# Tuning a minibinder against a Parvarchaeum archease domain protein

A tyrosine near the end of a helix is the landmark of this site on an archease domain-containing protein from Parvarchaeum. The binder is a helical protein of 75 residues.

Target: MERYILLKDEATADIAFIAYGKNVNQMFENAARAVYDIMINKNKVKGDIPIKFKVSSDSFESLLVKFINKILLYKDYKHIVIPMINVNIKEDYTLYCTAKGEKLTKLKDYFIADVKAVTMHELKIKKRKGLIECKVVLDI

Starting binder: MDKLEKEMKKIAEKLNIEEVKFMLRYLKRILTILKIMFENNKDKSEDKAEFIHELMRYARQFIRIFEERLRKLKQ

Backbone model:
């Protein structure tokens, strides 16, 4: 099963992806991987910096935005990218994240694009044939 | 789509090309200010930095909405 696909024919000067999962946790994890892969062209990075955070919202769509925005905050504030991430999402739209990060300075030569923001533009989460998918547009 | 984005799209649809251009100029200036504030707070307060980072996301979202409106007005 593909974790995500990139969409190249969006009308704006930004990048979009569709991420998939058997459940909402996996779909969020695969969305995070799409964000990482857009920025870092190196696949086999585990990271060794432990990361834990919690985000809460009132819907899966707004939760996904907060989740991705928190990932971008680690890049912008701590200069850490997140190649490995696990989430546990509760019924009340609280997301618990455990992850392993890597210093951006160690990946400087592989840093191919900067994701500046996640957007609500055309953001959509839906079920399709036993899968959950999201469409996300990012500002680069 | 959240309520704020919907409201901003409705406002943008009521504006003519010159009004959209003015709004874009001001939003881009606000984003520049927020970037400076973010850099000034990165090593001082994680809570302030996170709040400013969220404001930067909203500013970028509004810029996108007005840029889309501008493209439609130029067609």

All structures and outcomes here come from modelling, so treat them as plausible but untested predictions.

That tyrosine is the target's Tyr77. The binder's third helix runs from there past Leu73, Lys70 and Asn69 to Asp14 and Asp139, while its first helix meets Met120. Every change is in the binder, and each candidate is compared with the baseline, the best design so far.

## 1. p.Lys44Ile

The p.Lys44Ile change is predicted to help binding greatly. Lys44, in a binder loop, has no stable contact, whereas isoleucine rests against the target's Tyr77 and hydrogen bonds to it through the backbone. A branched hydrocarbon probably suits the ring better than a flexible, charged chain, even though binder Lys42 loses two hydrogen bonds and Glu5 its contact with target Met120. This becomes the baseline.

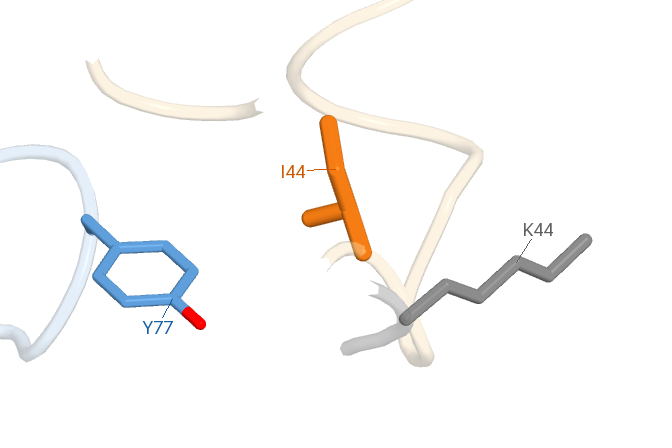
Position 44 in p.Lys44Ile beside Tyr77, with the old side chain gray, the new one orange and the target blue. Each close-up shows one of several predicted models, with close polar atoms joined by dashes; only those that persist from model to model count as bonds in the text.

## 2. p.Ala49Val

The modelled interaction between the target and the p.Ala49Val variant is essentially unaffected. Either side chain, on helix 3, touches the target's Tyr77. Binder Asn41 gains contact with that tyrosine, but Ile44 and Glu46 lose their backbone hydrogen bonds to it, perhaps an even trade. Ala49 stays.

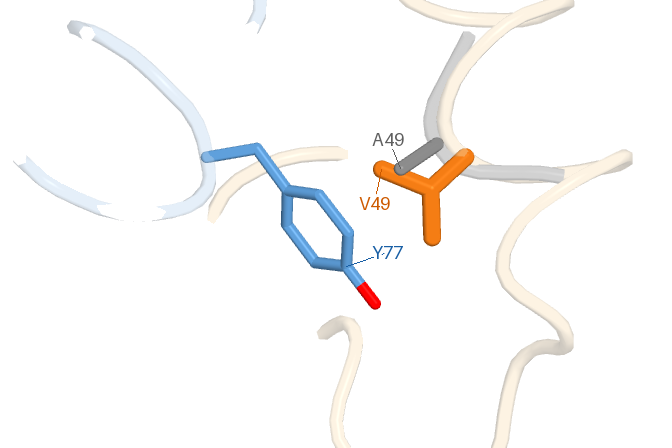
The p.Ala49Val change next to target Tyr77.

## 3. p.Glu46Met

In the model, p.Glu46Met leaves the complex about as stable as before. Glu46, early in helix 3, has a backbone hydrogen bond to the target's Tyr77 and a salt bridge with Lys78. Methionine gives up both and lies against Leu73, Tyr74, Tyr77 and Lys78, so nonpolar contact apparently makes up the difference. Glu46 is retained.

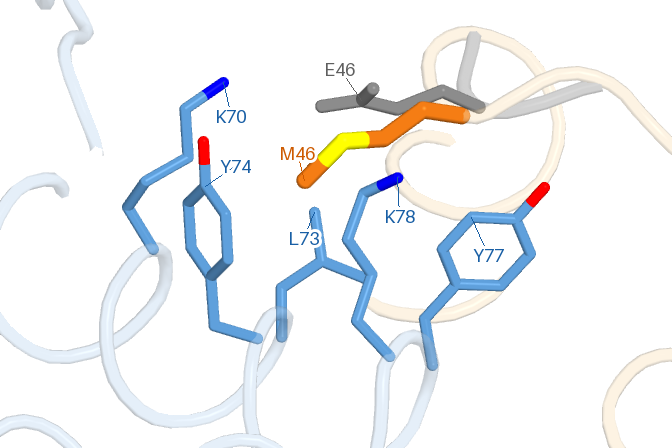
The p.Glu46Met change among target Lys70, Leu73, Tyr74, Tyr77 and Lys78.

## 4. p.Ile44Tyr/p.Glu46Pro

The p.Ile44Tyr/p.Glu46Pro pair is expected to hurt binding badly. Tyr44 keeps none of isoleucine's hold on the target's Tyr77. Pro46 still touches the ring but loses the Lys78 salt bridge and the backbone hydrogen bond, which fits proline's lack of an amide hydrogen. Either change could be responsible, and both are dropped.

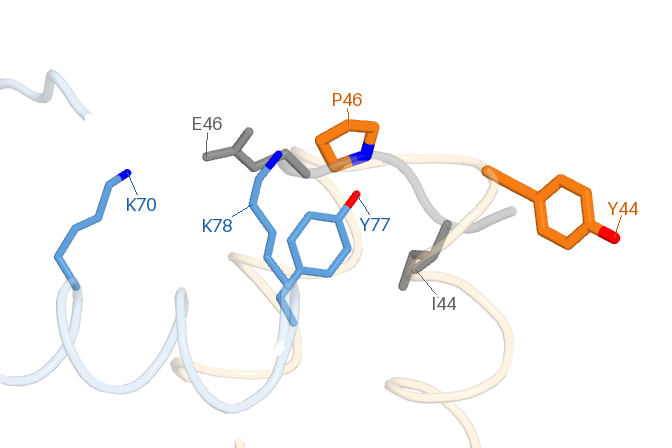
The p.Ile44Tyr/p.Glu46Pro pair with target Lys70, Tyr77 and Lys78.

## 5. p.Glu46Asp/p.Arg57Met

With p.Glu46Asp/p.Arg57Met, the predicted interaction hardly moves. The shorter Asp46 still pairs with the target's Lys78 and hydrogen bonds to Tyr77, though binder Ile44 loses its backbone bond. Midway along helix 3, Met57 keeps arginine's contact with target Asn69 and adds Val65. Both may be tolerated, or their effects may cancel. The baseline stands.

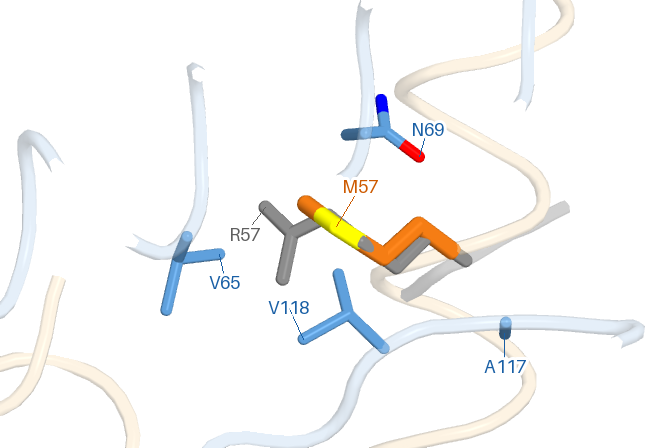
The p.Arg57Met change with target Val65, Asn69, Ala117 and Val118.

## 6. p.Asp2Phe

The computed outcome of p.Asp2Phe is a more stable complex. Asp2, at the start of helix 1, only grazes the target's Met120. Phenylalanine reaches Glu61, Met120 and Leu123, and binder Glu5 and Gln61 also come into contact with Met120. The ring likely covers a greasy patch that a small carboxylate cannot. Phe2 joins the baseline.

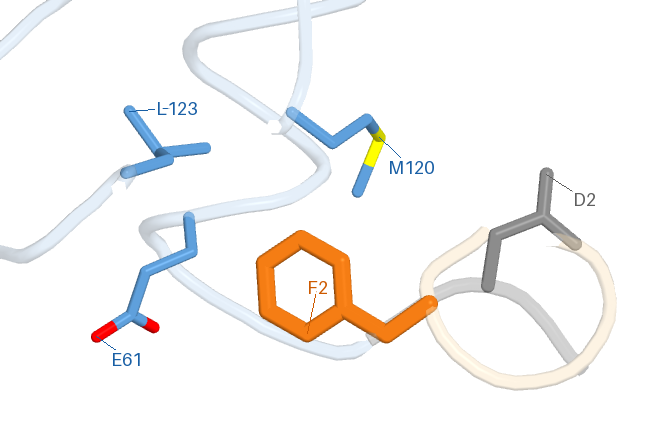
The p.Asp2Phe change beside target Glu61, Met120 and Leu123.

## 7. p.Arg64Tyr

The p.Arg64Tyr change seems not to matter for predicted binding. Arg64, on helix 3, forms salt bridges with the target's Asp14 and Asp139 and leans on Thr119 and His121. Tyrosine preserves the packing and hydrogen bonds to Asp14, which suggests that a large polar group can stand in for the charge. Arg64 remains.

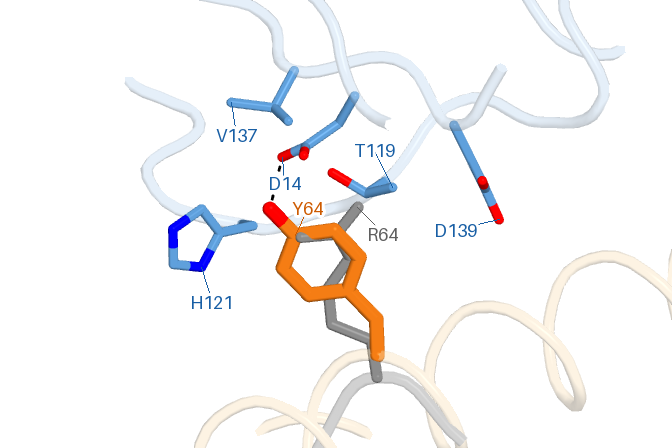
The p.Arg64Tyr change with target Asp14, Thr119, His121, Val137 and Asp139.

## 8. p.Glu50Lys/p.Arg64Tyr

The modelled interaction between the target and the p.Glu50Lys/p.Arg64Tyr variant suffers severely. Glu50, on helix 3, forms a salt bridge with the target's Lys70, and lysine puts a like charge there instead. Since Tyr64 alone is neutral, repulsion is the likely cause, although Tyr64 now contacts only His121. Neither change is kept.

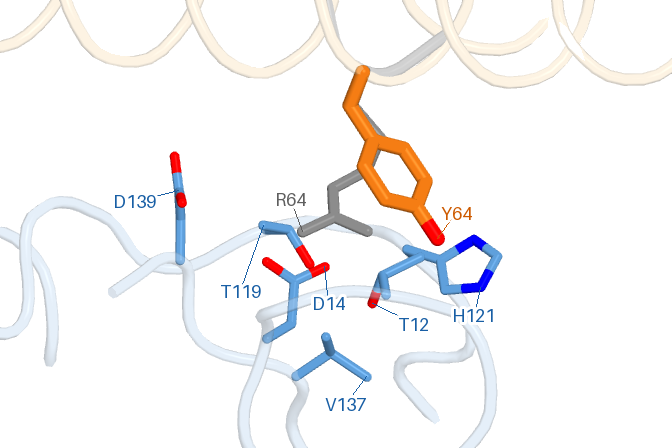
The p.Arg64Tyr change in this candidate, with target Thr12, Asp14, Thr119, His121, Val137 and Asp139.

## 9. p.Arg64Val

The model has p.Arg64Val destabilizing the complex. Valine loses both salt bridges and makes no lasting contact with the target. Taken with the tyrosine result, this suggests the position needs reach and a polar tip. The baseline keeps arginine.

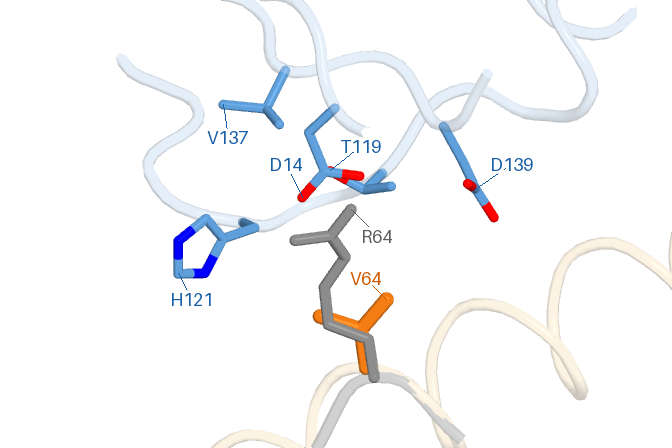
The p.Arg64Val change facing target Asp14, Thr119, His121, Val137 and Asp139.

## 10. p.Ser45Met

The p.Ser45Met change is predicted to hurt binding considerably. Both serine and methionine merely brush the target's Tyr77, but the loop's other contacts shift. Ile44 loses its backbone hydrogen bond, while Lys42 engages target Tyr77 and His79. Binder Gln61 also leaves Met120. Serine may support the loop's shape, and it stays.

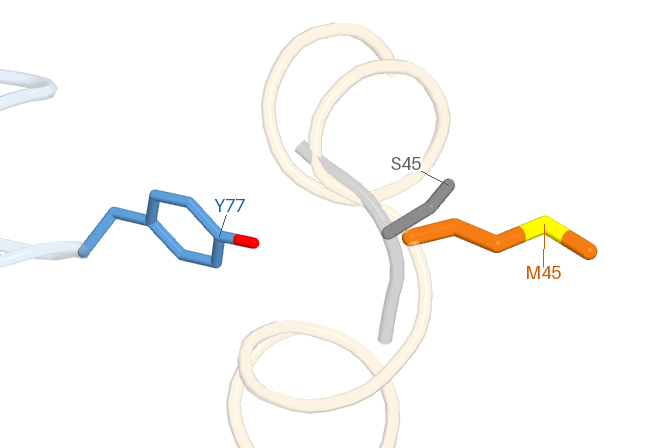
The p.Ser45Met change near target Tyr77.

## 11. p.Phe38Arg

For p.Phe38Arg, the computed interaction suffers heavily. Phe38, on helix 2, sits against the target's Leu73, Asp76 and Tyr77. Arginine swaps all that for a salt bridge with Asp76, and binder His53 shifts its hydrogen bonding from Asp76 to Asn69. An ion pair seems a poor substitute for a well-seated ring, so Phe38 is kept.

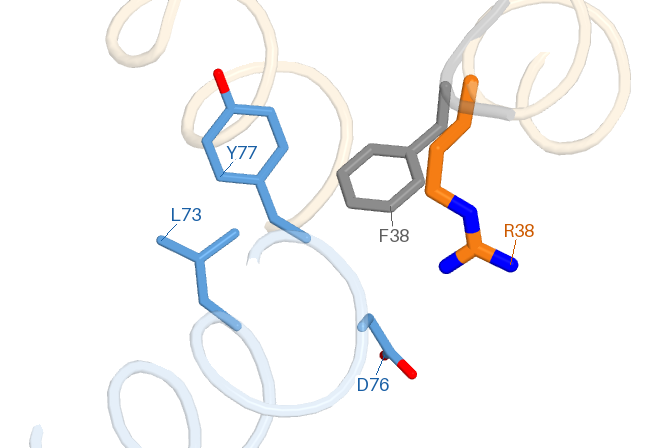
The p.Phe38Arg change with target Leu73, Asp76 and Tyr77.

## 12. p.Ser45Val

The expected outcome of p.Ser45Val is a less stable complex. Valine makes no more of the target's Tyr77 than serine does, and binder Lys42 again gains contacts as Ile44 loses its hydrogen bond. That bond also disappears harmlessly in candidates 2 and 5, so it cannot be the whole explanation. The loop may simply prefer a small polar residue, and Ser45 remains.

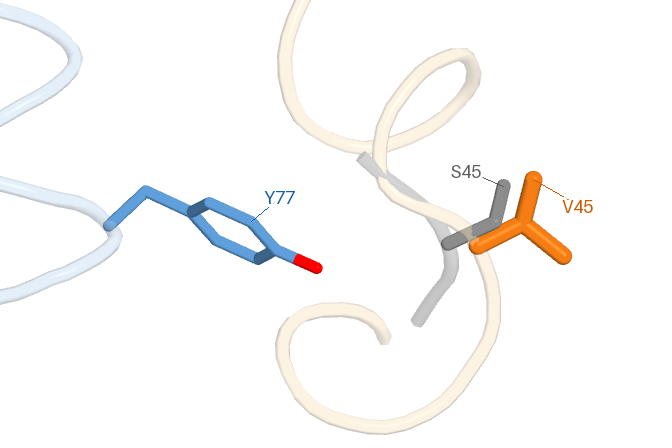
The p.Ser45Val change near target Tyr77.

## 13. p.Glu5Tyr/p.Tyr58Met

The p.Glu5Tyr/p.Tyr58Met pair is predicted to help binding. On helix 1, Tyr5 touches the target's Met120 as glutamate does, and binder Met1 gains contact with Val65. Position 58, on helix 3, has no consistent target contact either way. Aromatic rings pair well with methionine, but the two changes cannot be credited separately. Both enter the baseline.

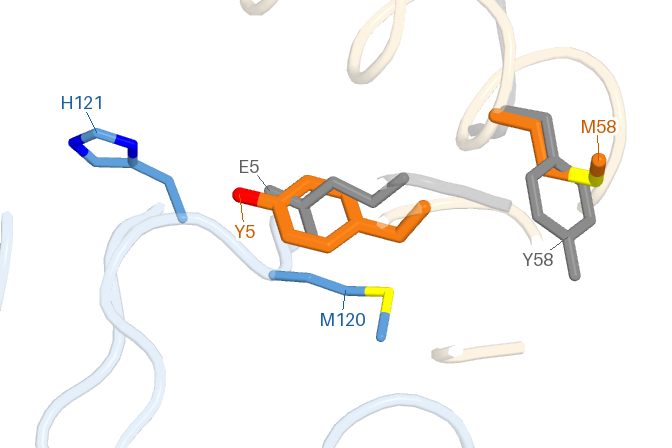
The p.Glu5Tyr/p.Tyr58Met pair, with target Met120 and His121.

## 14. p.Arg57Met

The modelled interaction between the target and the p.Arg57Met variant suffers. Arg57 lies on the target's Val65 and Asn69, whereas methionine turns to Lys116 and Ala117, and binder Met1 loses Ser62, Val65 and Lys66. In candidate 5, Met57 stays on Val65 and Asn69 with no net penalty, so the cost probably depends on the surrounding sequence. Arginine is retained.

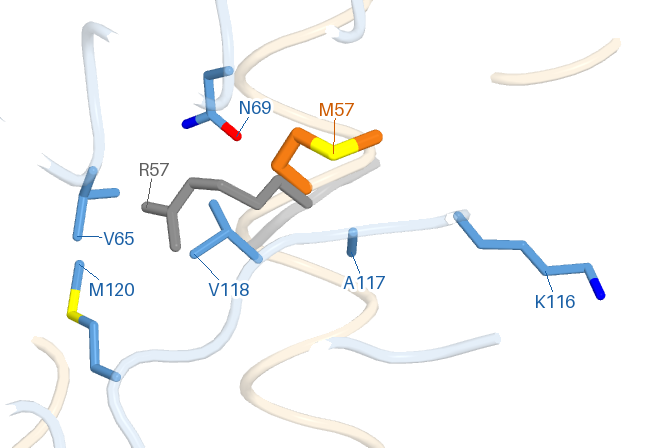
The p.Arg57Met change among target Val65, Asn69, Lys116, Ala117, Val118 and Met120.

## 15. p.Glu67Lys

By the prediction, p.Glu67Lys leaves the complex much as it is. Neither residue at this helix 3 position holds a contact with the target, so the reversed charge presumably has little to act on. The baseline is unchanged.

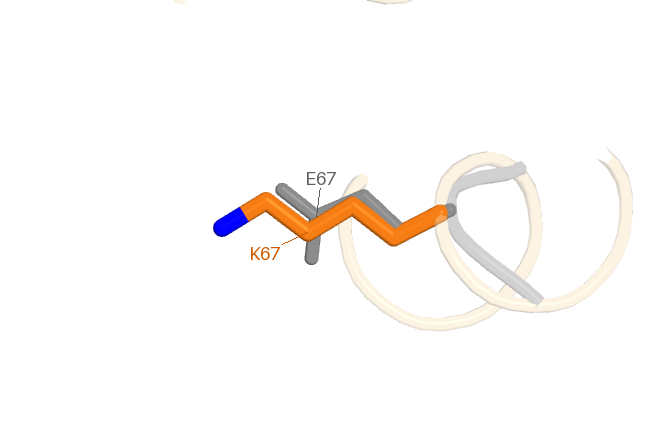
The p.Glu67Lys change, with no target residue near enough to draw.

## 16. p.Tyr5Leu

The p.Tyr5Leu change looks harmful to predicted binding. Leucine still touches the target's Met120, but binder Met1 comes away from Ser62, Val65 and Lys66. The ring may help position the binder's N-terminus in a way that a merely nonpolar side chain does not. Tyr5 stays.

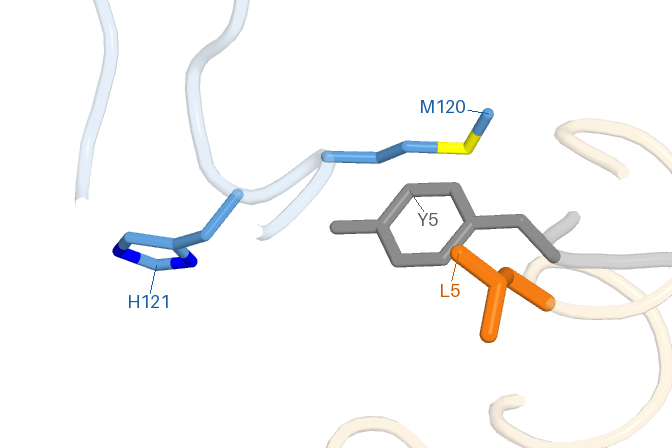
The p.Tyr5Leu change beside target Met120 and His121.

## 17. p.Arg60Trp

With p.Arg60Trp, the computed interaction suffers. Arg60, on helix 3, touches the target's Lys116. Tryptophan keeps that contact and adds Ala117, while binder Arg57 picks up Val118. These contacts do not explain the loss, and the change is not adopted.

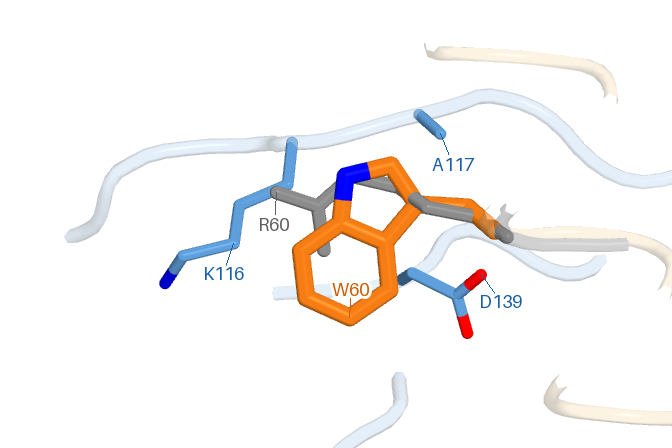
The p.Arg60Trp change with target Lys116, Ala117 and Asp139.

## What the predictions favor

The best design is candidate 13, carrying p.Asp2Phe/p.Glu5Tyr/p.Lys44Ile/p.Tyr58Met. It is predicted to bind far better than the start, with a confidently modelled interface.

Final binder: MFKLYKEMKKIAEKLNIEEVKFMLRYLKRILTILKIMFENNKDISEDKAEFIHELMRMARQFIRIFEERLRKLKQ

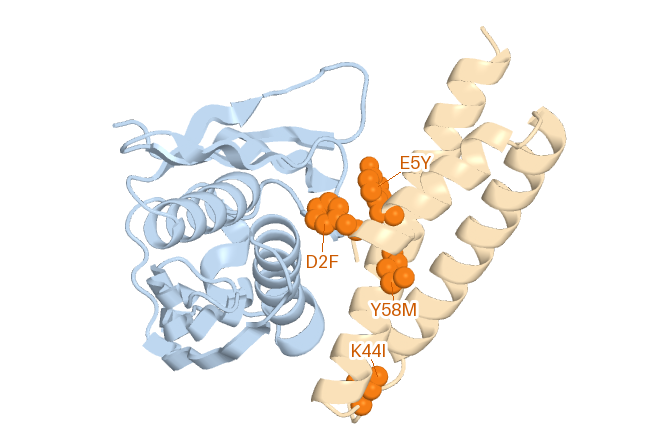
The final complex, target pale blue and binder pale orange, with side chains that differ from the start as orange spheres.

The predictions favor nonpolar cover at both ends of the site. Around the target's Leu73 and Tyr77, that means binder Phe38 and Ile44, with Ser45 left small. Around target Met120 and Leu123, it means aromatic rings at binder positions 2 and 5.

Along helix 3, they favor an acid at 50 facing target Lys70, arginine at 57 and 60, and a long side chain with a polar tip at 64 facing target Asp14. Binder His53 and Glu54 hydrogen bond to target Asp76 and Asn69 but are never varied. Positions 46, 49 and 67 show some tolerance.

The models argue against arginine at 38, nonpolar replacements at 45, lysine at 50, a short side chain at 64, leucine at 5, tryptophan at 60, and Tyr44 combined with Pro46.